Target, a bacterial DUF4325 domain-containing protein: MDEVKKSVYQIVGNPVCVEADDGMKVYAVLKEFLDHNQTVSLSFLNVEMLTSAFLNTAIGLLYKDYPEEIIKRYVKLEDMQPTDAELLKRVVNTAKLYYKDPERMKKSVKAILGEE

Starting antibody Fv, numbered sequentially along each chain: VH: QVQLVQSGAEVKKPGASVKVSCKASGYTFTIYSIHWVRQAPGQGLEWMGTILPMVGIANYAQKFQGRVSMTRDTSTSTVYMELSSLRYEDTAVYYCARRRDRNYYDKNPYSGLSLAYWGQGTLVTVSS VL: QSVLTQPASVSGSPGQSITISCTGTSSDVEYLDGVSWYQQHPGKAPKLMIYEVSKRPSGVSSRFSGSKSGNTASLTISGLQAEDEADYYCFSRVGPTELVFGGGTKLTVL

Folding the sequences together gives this model.
């Protein structure tokens, strides 16, 4: 069965993908495929600029709502420039740590060395 | 111009839920995220989360994850914030606020995170 | 996971300049490029005074200015006036998807 392909450029409507709200548009598309156990190939062709703010919501936020093995099974990424791919690796690694135990992490910053 | 009009004050018992509405006008409702911010009496501002009405996706502050739900109705240009399992410390004024107008020439990745337009606030009192 | 630390209060006399700080962690340096500042008078909704560190919305007095150095953002009010007496909050991203207000600073004009 052929993979369904989706274009970041077309989802966002702009080659400059910098804001979290643009990332939310991409997240919504990916969520639809994940919720229906369907594979999607997301292409970064014609994207001229990416930021961590965009990627944190487009991709990183998936790690809040889905197990990693489910994300890796159904979401395929294509046509990323090497520098953008490195940025995405950092975003994903941070998201995995951040969402693994967000209440423990929050407590560690505020409670253990401050006031408890 | 841009207006955010919130529902009226509410009194709730501990353990109940409250749903506050925020009706938007004067702009294209779907393309700007709306944030919810609360303020307990004599306390500071506390960010609760945001929703992008175009897609109905919300991002919640970690503190409220599991107790808060943000939704919208595009036909009425209205967003909703529902807080469940209410406690006495949830007594607060709840605000909706819309992000600043988008400037496509501004490449600051965080430019859309400032809150330019605010509703009048909704007092929610949790008491026995 | 981060908090934004503001002094609990500051005071000044009419005509003076005052500065309110907003300090994050070392991981917040880039995030603070989006910092915004809000003024709140008692019983009123907050008002946006500064966005993106140093930009001023239309209608906000040029007596209000903003800056940032490393992980500390600052709001400066010059030519202090009685109506400047209010609470002031900074607001910024502090994690991948987390936004936070600073604890707030009460400005008293003596």
């Amino acid at each position: 069965m052929d993979e369904v392909k989706k274009s970041v450029y077309q989802i966002v409507g702009n080659p400059v993908c910098v804001e979290a709200d643009d990332g939310m548009k991409v997240y919504a598309v990916l969520k639809e495929f994940l919720d229906h156990n369907q594979t999607v190939s997301l292409s970064f062709l014609n994207v001229e600029m990416l930021t961590s703010a965009f990627l944190n919501t487009a991709i990183g936020l998936l790690y809040k709502d889905y197990p990693e093995e489910i994300i890796k099974r159904y979401v395929k990424l294509e046509d990323m420039q090497p520098t953008d791919a490195e940025l995405l690796k950092r975003v994903v690694n941070t998201a995995k740590l951040y969402y693994k135990d967000p209440e423990r992490m929050k407590k560690s910053v505020k409670a253990i060395l401050g006031e408890e | 111009q841009v207006q955010l009009v919130q529902s009226g004050a509410e009194v709730k018992k501990p353990g109940a839920s409250v749903k506050v509405s925020c009706k938007a006008s004067g702009y294209t409702f779907t393309i700007y995220s709306i944030h919810w911010v609360r303020q307990a009496p004599g306390q500071g501002l506390e960010w609760m989360g945001t929703i992008l009405p175009m897609v109905g996706i919300a991002n919640y502050a970690q503190k409220f994850q599991g107790r808060v739900s943000m939704t919208r109705d595009t036909s009425t240009s209205t967003v909703y914030m529902e807080l469940s399992s209410l406690r006495y410390e949830d007594t607060a004024v709840y605000y909706c606020a819309r992000r600043r107008d988008r400037n496509y020439y501004d490449k600051n990745p965080y430019s859309g995170l400032s809150l330019a337009y605010w509703g009048q606030g909704t007092l929610v009192t949790v008491s026995s | 996971q981060s908090v934004l630390t503001q002094p609990a209060s500051v005071s000044g006399s009419p005509g003076q300049s005052i500065t309110i700080s907003c300090t994050g962690t070392s991981s917040d340096v880039e995030y603070l490029d989006g910092v915004s500042w809000y003024q709140q008078h008692p019983g009123k909704a907050p008002k946006l005074m500064i966005y993106e560190v140093s930009k001023r919305p239309s209608g906000v007095s040029s007596r209000f200015s903003g800056s940032k150095s490393g992980n500390t953002a600052s709001l400066t009010i010059s030519g202090l006036q009685a109506e400047d007496e209010a609470d002031y909050y900074c607001f910024s991203r502090v994690g991948p998807t987390e936004l936070v207000f600073g604890g707030g600073t009460k400005l008293t004009v003596l």

All structures and binding effects here come from computation, not measurement.

## Candidate 1: VH Ser33Lys

VH Ser33, in CDR-H1, hydrogen-bonds to target Asp21. Would Ser33Lys be a predicted gain or loss for binding?

Result: A large loss.

The model finds no reliable pose. Lysine could in principle pair with aspartate, but it is probably too long for a space that suits serine's short hydroxyl side chain.

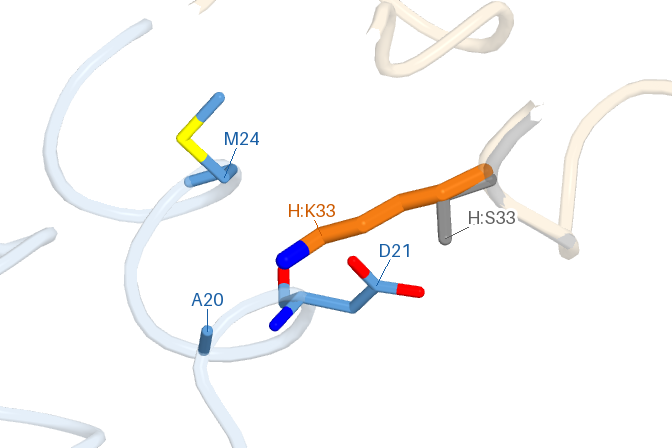
VH Ser33Lys laid onto the parent's pose near target Ala20, Asp21 and Met24, with the old side chain gray, the new one orange and target residues blue. The close-ups each come from a single predicted structure, whose polar contacts are dashed; the text goes by what most predictions agree on, which may be fewer bonds.

## Candidate 2: VH Met54Gln

VH Met54, in CDR-H2, rests against target Lys25. Does predicted binding survive Met54Gln intact?

Result: Yes, and it improves. This becomes the parent sequence.

Gln54 keeps the contact, although VH Gln62 loses its hydrogen bond to target Tyr98. A polar amide of similar length may be a better neighbor for a charged lysine.

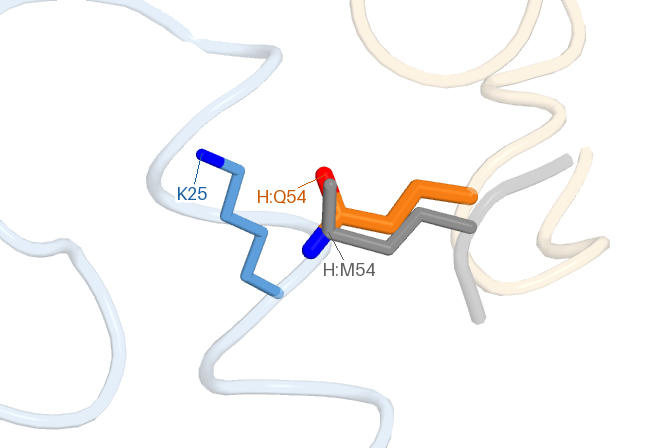
VH Met54Gln beside target Lys25.

## Candidate 3: VH Leu52Met

VH Leu52, also in CDR-H2, lies against target Asp21. In the model, does Leu52Met tighten or loosen the complex?

Result: It loosens the complex greatly, so the parent sequence stands.

Met52 touches both Asp21 and Met24 of the target, and the pose shifts. The longer side chain may disturb a fit that compact, branched leucine supports.

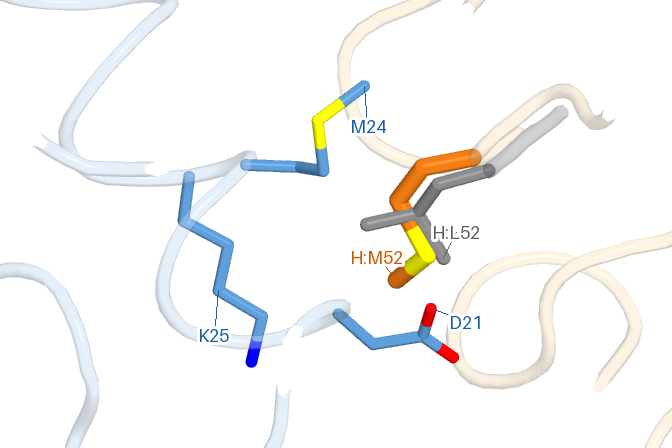
VH Leu52Met with target Asp21, Met24 and Lys25.

## Candidate 4: VH Asp106Leu

VH Asp106, in CDR-H3, only grazes target Val18. Would Asp106Leu be expected to bind any differently from the parent sequence?

Result: Yes, far more weakly, and it is dropped.

No dependable pose emerges. So faint a contact cannot explain this, though the aspartate may help shape its own loop.

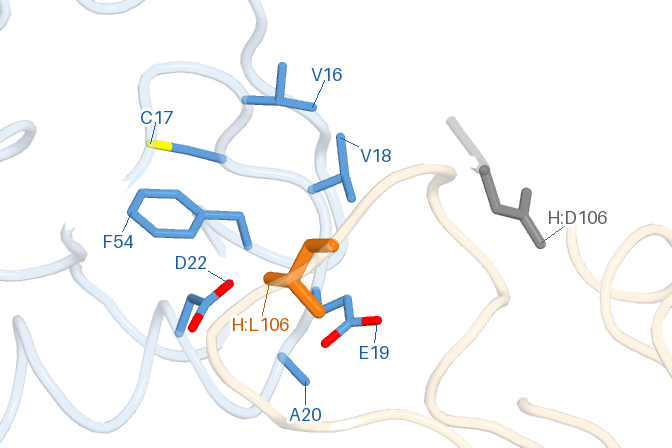
VH Asp106Leu laid onto the parent's pose, near target residues including Val18, Glu19 and Asp22.

## Candidate 5: VH Tyr32Asn

VH Tyr32, in CDR-H1, brushes target Asp21. If the Tyr32Asn variant were made, would it lose grip on the target?

Result: No, its predicted grip tightens, and it becomes the parent sequence.

Asn32 makes no lasting target contact, but VH Arg102 now settles against target Glu19. The benefit seems indirect: removing the ring may give CDR-H3 room to adjust.

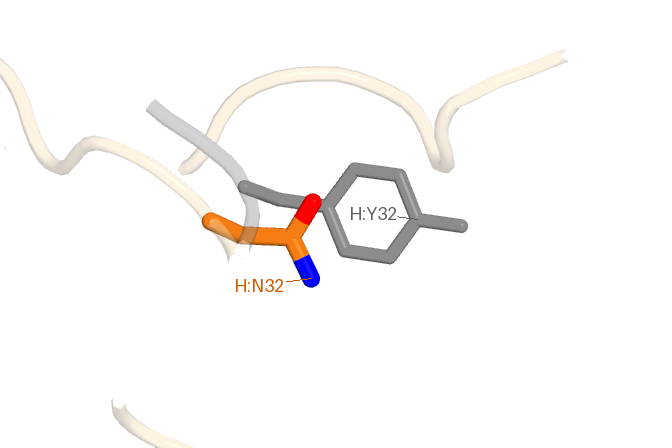
VH Tyr32Asn, with no target residue close enough to draw.

## Candidate 6: VL Glu98Val

VL Glu98, in CDR-L3, makes marginal contact with target Tyr98. What is the predicted binding outcome of Glu98Val?

Result: A reduction. Glutamate stays.

Val98 sits against the target tyrosine, so closer contact is not enough. The position may prefer an acidic or hydrogen-bonding group, which valine lacks.

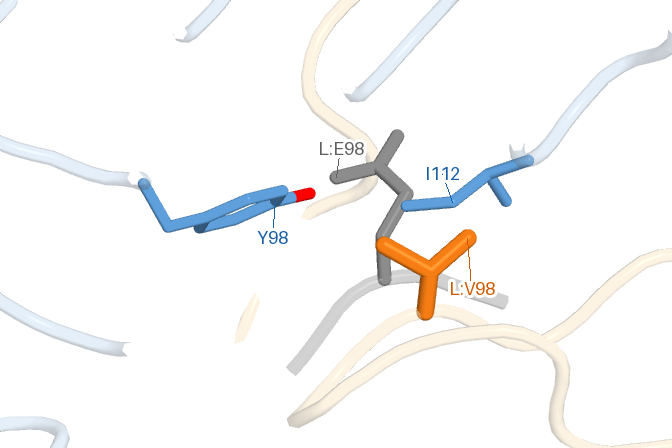
VL Glu98Val with target Tyr98 and Ile112.

## Candidate 7: VH Ser33Ala and VH Tyr110Glu

VH Ser33 hydrogen-bonds to target Asp21, and VH Tyr110, in CDR-H3, leans on target Ala53. Would Ser33Ala with Tyr110Glu be a computed gain or loss?

Result: A large loss. Neither is kept.

Both new side chains only skim those partners. The pose moves, separating VH Leu52 from target Asp21 and loosening the packing of VH Arg102 against target Glu19. The missing serine hydroxyl is a plausible cause, but the paired substitutions cannot be judged separately.

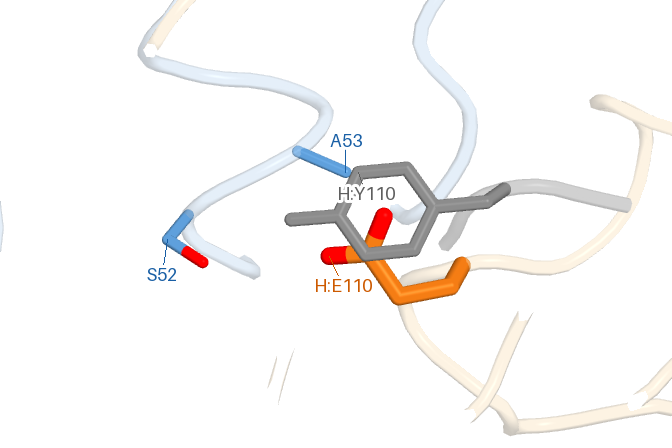
VH Tyr110Glu beside target Ser52 and Ala53.

## Candidate 8: VH Ser33Gly

This time the serine bonded to target Asp21 changes alone. Does modelled binding survive Ser33Gly intact?

Result: No, it weakens sharply. Serine stays.

The model cannot place the antibody with confidence. Glycine adds no bulk, so crowding cannot account for every loss here. Lysine, alanine and glycine all lack the hydroxyl, which suggests that serine's hydrogen bond anchors the site.

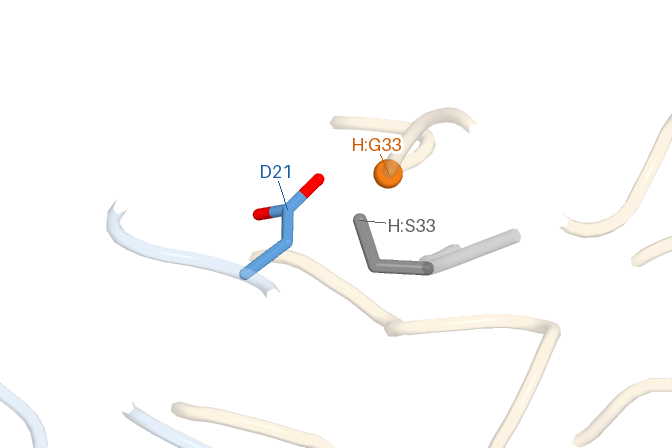
VH Ser33Gly beside target Asp21.

## Candidate 9: VH Arg102Leu and VL Pro96Asp

VH Arg102, in CDR-H3, forms salt bridges with target Glu19 and Asp22. VL Pro96, in CDR-L3, nestles against target Asn56 and Tyr98. In the model, do Arg102Leu and Pro96Asp tighten or loosen the complex?

Result: They loosen it greatly, and the parent sequence stands.

No trustworthy pose remains. Leucine cannot pair with the target's acids, while aspartate replaces a rigid, nonpolar ring with a charge. Either or both could be responsible.

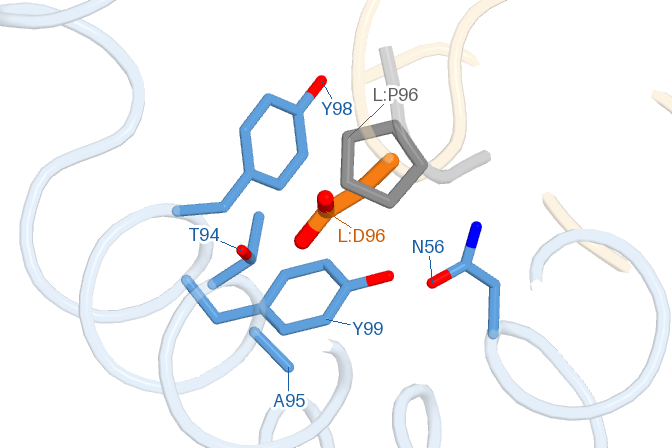
VL Pro96Asp laid onto the parent's pose, near target residues including Asn56, Tyr98 and Tyr99.

## Candidate 10: VH Ile57Leu

VH Ile57, in CDR-H2, covers target Met24, Tyr27 and Ala28. Would Ile57Leu be expected to bind any differently from the parent sequence?

Result: No, essentially no differently. Isoleucine is retained.

Leu57 keeps target Tyr27 and Ala28 and trades Met24 for Lys31, while VH Leu52 picks up Met24. This largely nonpolar helix surface apparently accepts either aliphatic shape.

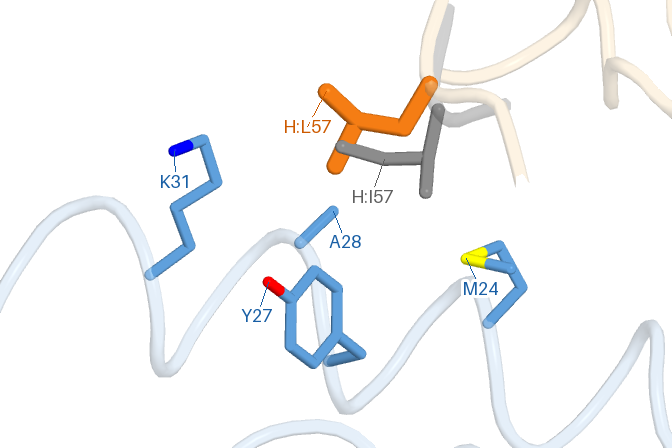
VH Ile57Leu with target Met24, Tyr27, Ala28 and Lys31.

## Candidate 11: VH Thr50Ser and VL Gly95Phe

Neither VH Thr50, in CDR-H2, nor VL Gly95, in CDR-L3, touches the target consistently. Would a variant with Thr50Ser and Gly95Phe lose grip?

Result: No, its predicted grip tightens. Both substitutions enter the parent sequence.

Ser50 still has no stable contact, but Phe95 meets target Tyr98. As the pose shifts, VH Arg102 hydrogen-bonds to the backbone of target Val16, VH Pro109 reaches target Val18, and VH Tyr110 leaves target Ala53. The new aromatic contact is an appealing explanation, though neither substitution is tested alone.

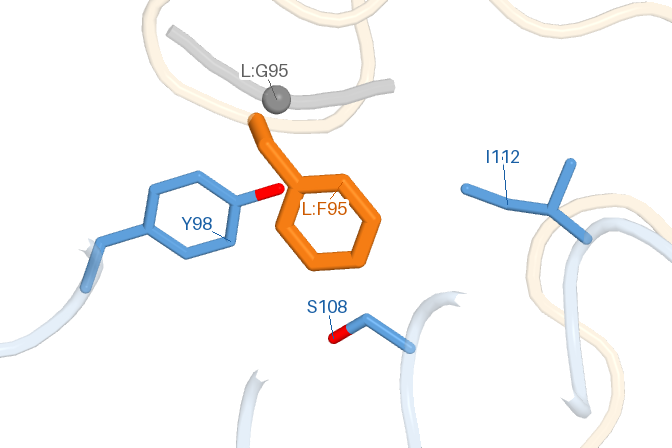
VL Gly95Phe with target Tyr98, Ser108 and Ile112.

## Candidate 12: VL Glu98Asp

In the current parent sequence, VL Glu98 lies against target Ile112. What is the computed binding outcome of Glu98Asp?

Result: No meaningful shift, so glutamate remains.

Asp98 hydrogen-bonds to target Tyr98. VH Asn59 gains a hydrogen bond to target Lys64, and VH Gln62 touches target Tyr98, without net benefit. Given the earlier valine result, the acidic group seems to matter more than side-chain length.

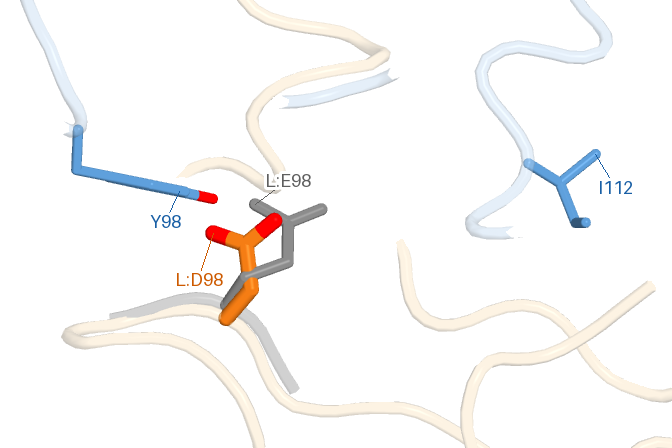
VL Glu98Asp with target Tyr98 and Ile112.

## Candidate 13: VH Tyr104Leu

VH Tyr104, in CDR-H3, rests on target Asn14. Would Tyr104Leu be a predicted gain or loss?

Result: Neither one. The parent sequence is unchanged.

Leu104 makes a backbone hydrogen bond to target Asn14, and the pose shifts. VH Gln62 reaches target Pro102 and VL Glu98 hydrogen-bonds to target Tyr98, while VH Pro109 leaves target Val18. These changes may balance out, and the aromatic ring appears dispensable.

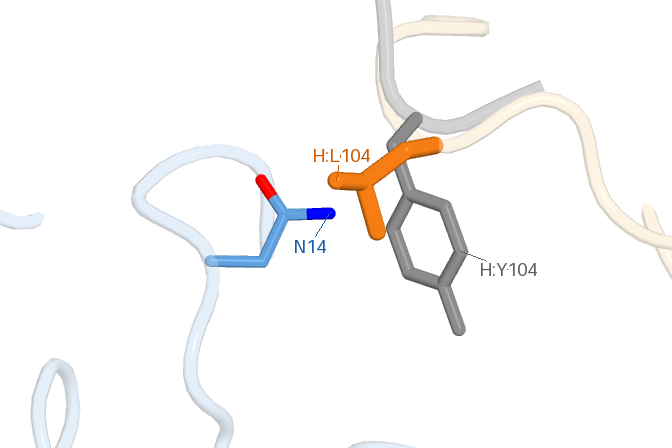
VH Tyr104Leu beside target Asn14.

## Candidate 14: VH Ile57Val and VH Tyr110Gly

VH Ile57 still covers target Met24, Tyr27 and Ala28, while VH Tyr110 now has no persistent target contact. Does predicted binding survive Ile57Val with Tyr110Gly intact?

Result: Yes, and it improves. Both are carried forward.

Val57 keeps the same partners, and Gly110 makes no regular contact. VH Ser111 closes against target Glu19, VL Arg93 against target Ala53 and VL Thr97 against target Thr57, while VH Pro109 loses target Val18. Shedding an idle ring may let nearby loops approach, but the valine could also contribute.

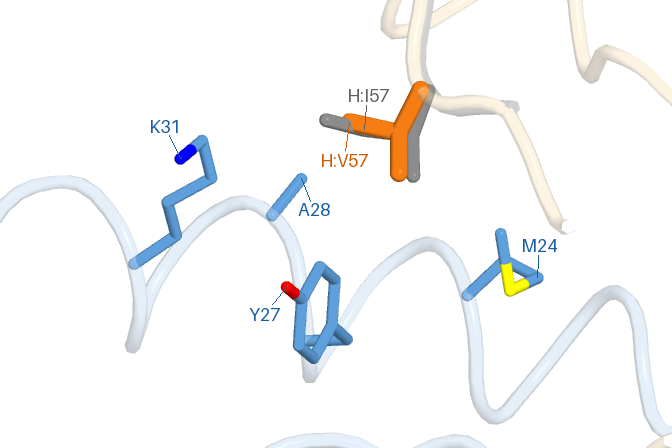
VH Ile57Val with target Met24, Tyr27, Ala28 and Lys31.

## What the target wants

Candidate 14 is the best design overall, predicted to bind far better than the start. It carries VH Tyr32Asn, Thr50Ser, Met54Gln, Ile57Val and Tyr110Gly, plus VL Gly95Phe.

Final sequence: VH: QVQLVQSGAEVKKPGASVKVSCKASGYTFTINSIHWVRQAPGQGLEWMGSILPQVGVANYAQKFQGRVSMTRDTSTSTVYMELSSLRYEDTAVYYCARRRDRNYYDKNPGSGLSLAYWGQGTLVTVSS VL: QSVLTQPASVSGSPGQSITISCTGTSSDVEYLDGVSWYQQHPGKAPKLMIYEVSKRPSGVSSRFSGSKSGNTASLTISGLQAEDEADYYCFSRVFPTELVFGGGTKLTVL

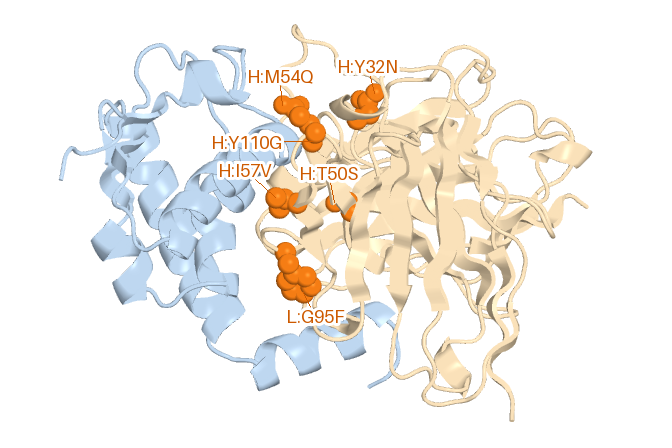
The whole final complex, with the target pale blue, the binder pale orange and side chains that differ from the start as orange spheres.

At the target's acidic patch of Glu19, Asp21 and Asp22, the predictions favor short hydrogen bonders and positive charge. VH Ser33 bonds to Asp21 and VH Ser111 to Glu19, while VH Arg99 and Arg102 supply salt bridges. The evidence is most direct for Ser33.

Along the target helix from Asp21 to Ala28, they favor compact aliphatic side chains: leucine at VH 52 and valine, isoleucine or leucine at VH 57. Glutamine is preferred to methionine at VH 54, although it is not among the final contacts.

Around target Asn56, Tyr98 and Tyr99, the favored CDR-L3 combines the rings of VL Phe95 and Pro96 with hydrogen bonds from VL Thr97 and an acid at VL 98. Framework residues extend the modelled interface, with VH Tyr60 and Gln65 bonding to target Lys64 and VH Lys63 pairing with target Glu115.

The predictions argue against replacing VH Ser33, lengthening VH Leu52 to methionine, or changing VH Arg102 and VL Pro96 together to leucine and aspartate. They also disfavor nonpolar replacements for VH Asp106 and VL Glu98, however faint those acids' contacts look. Tyrosines with little target contact, as at VH 32 and 110, are better places to try something smaller.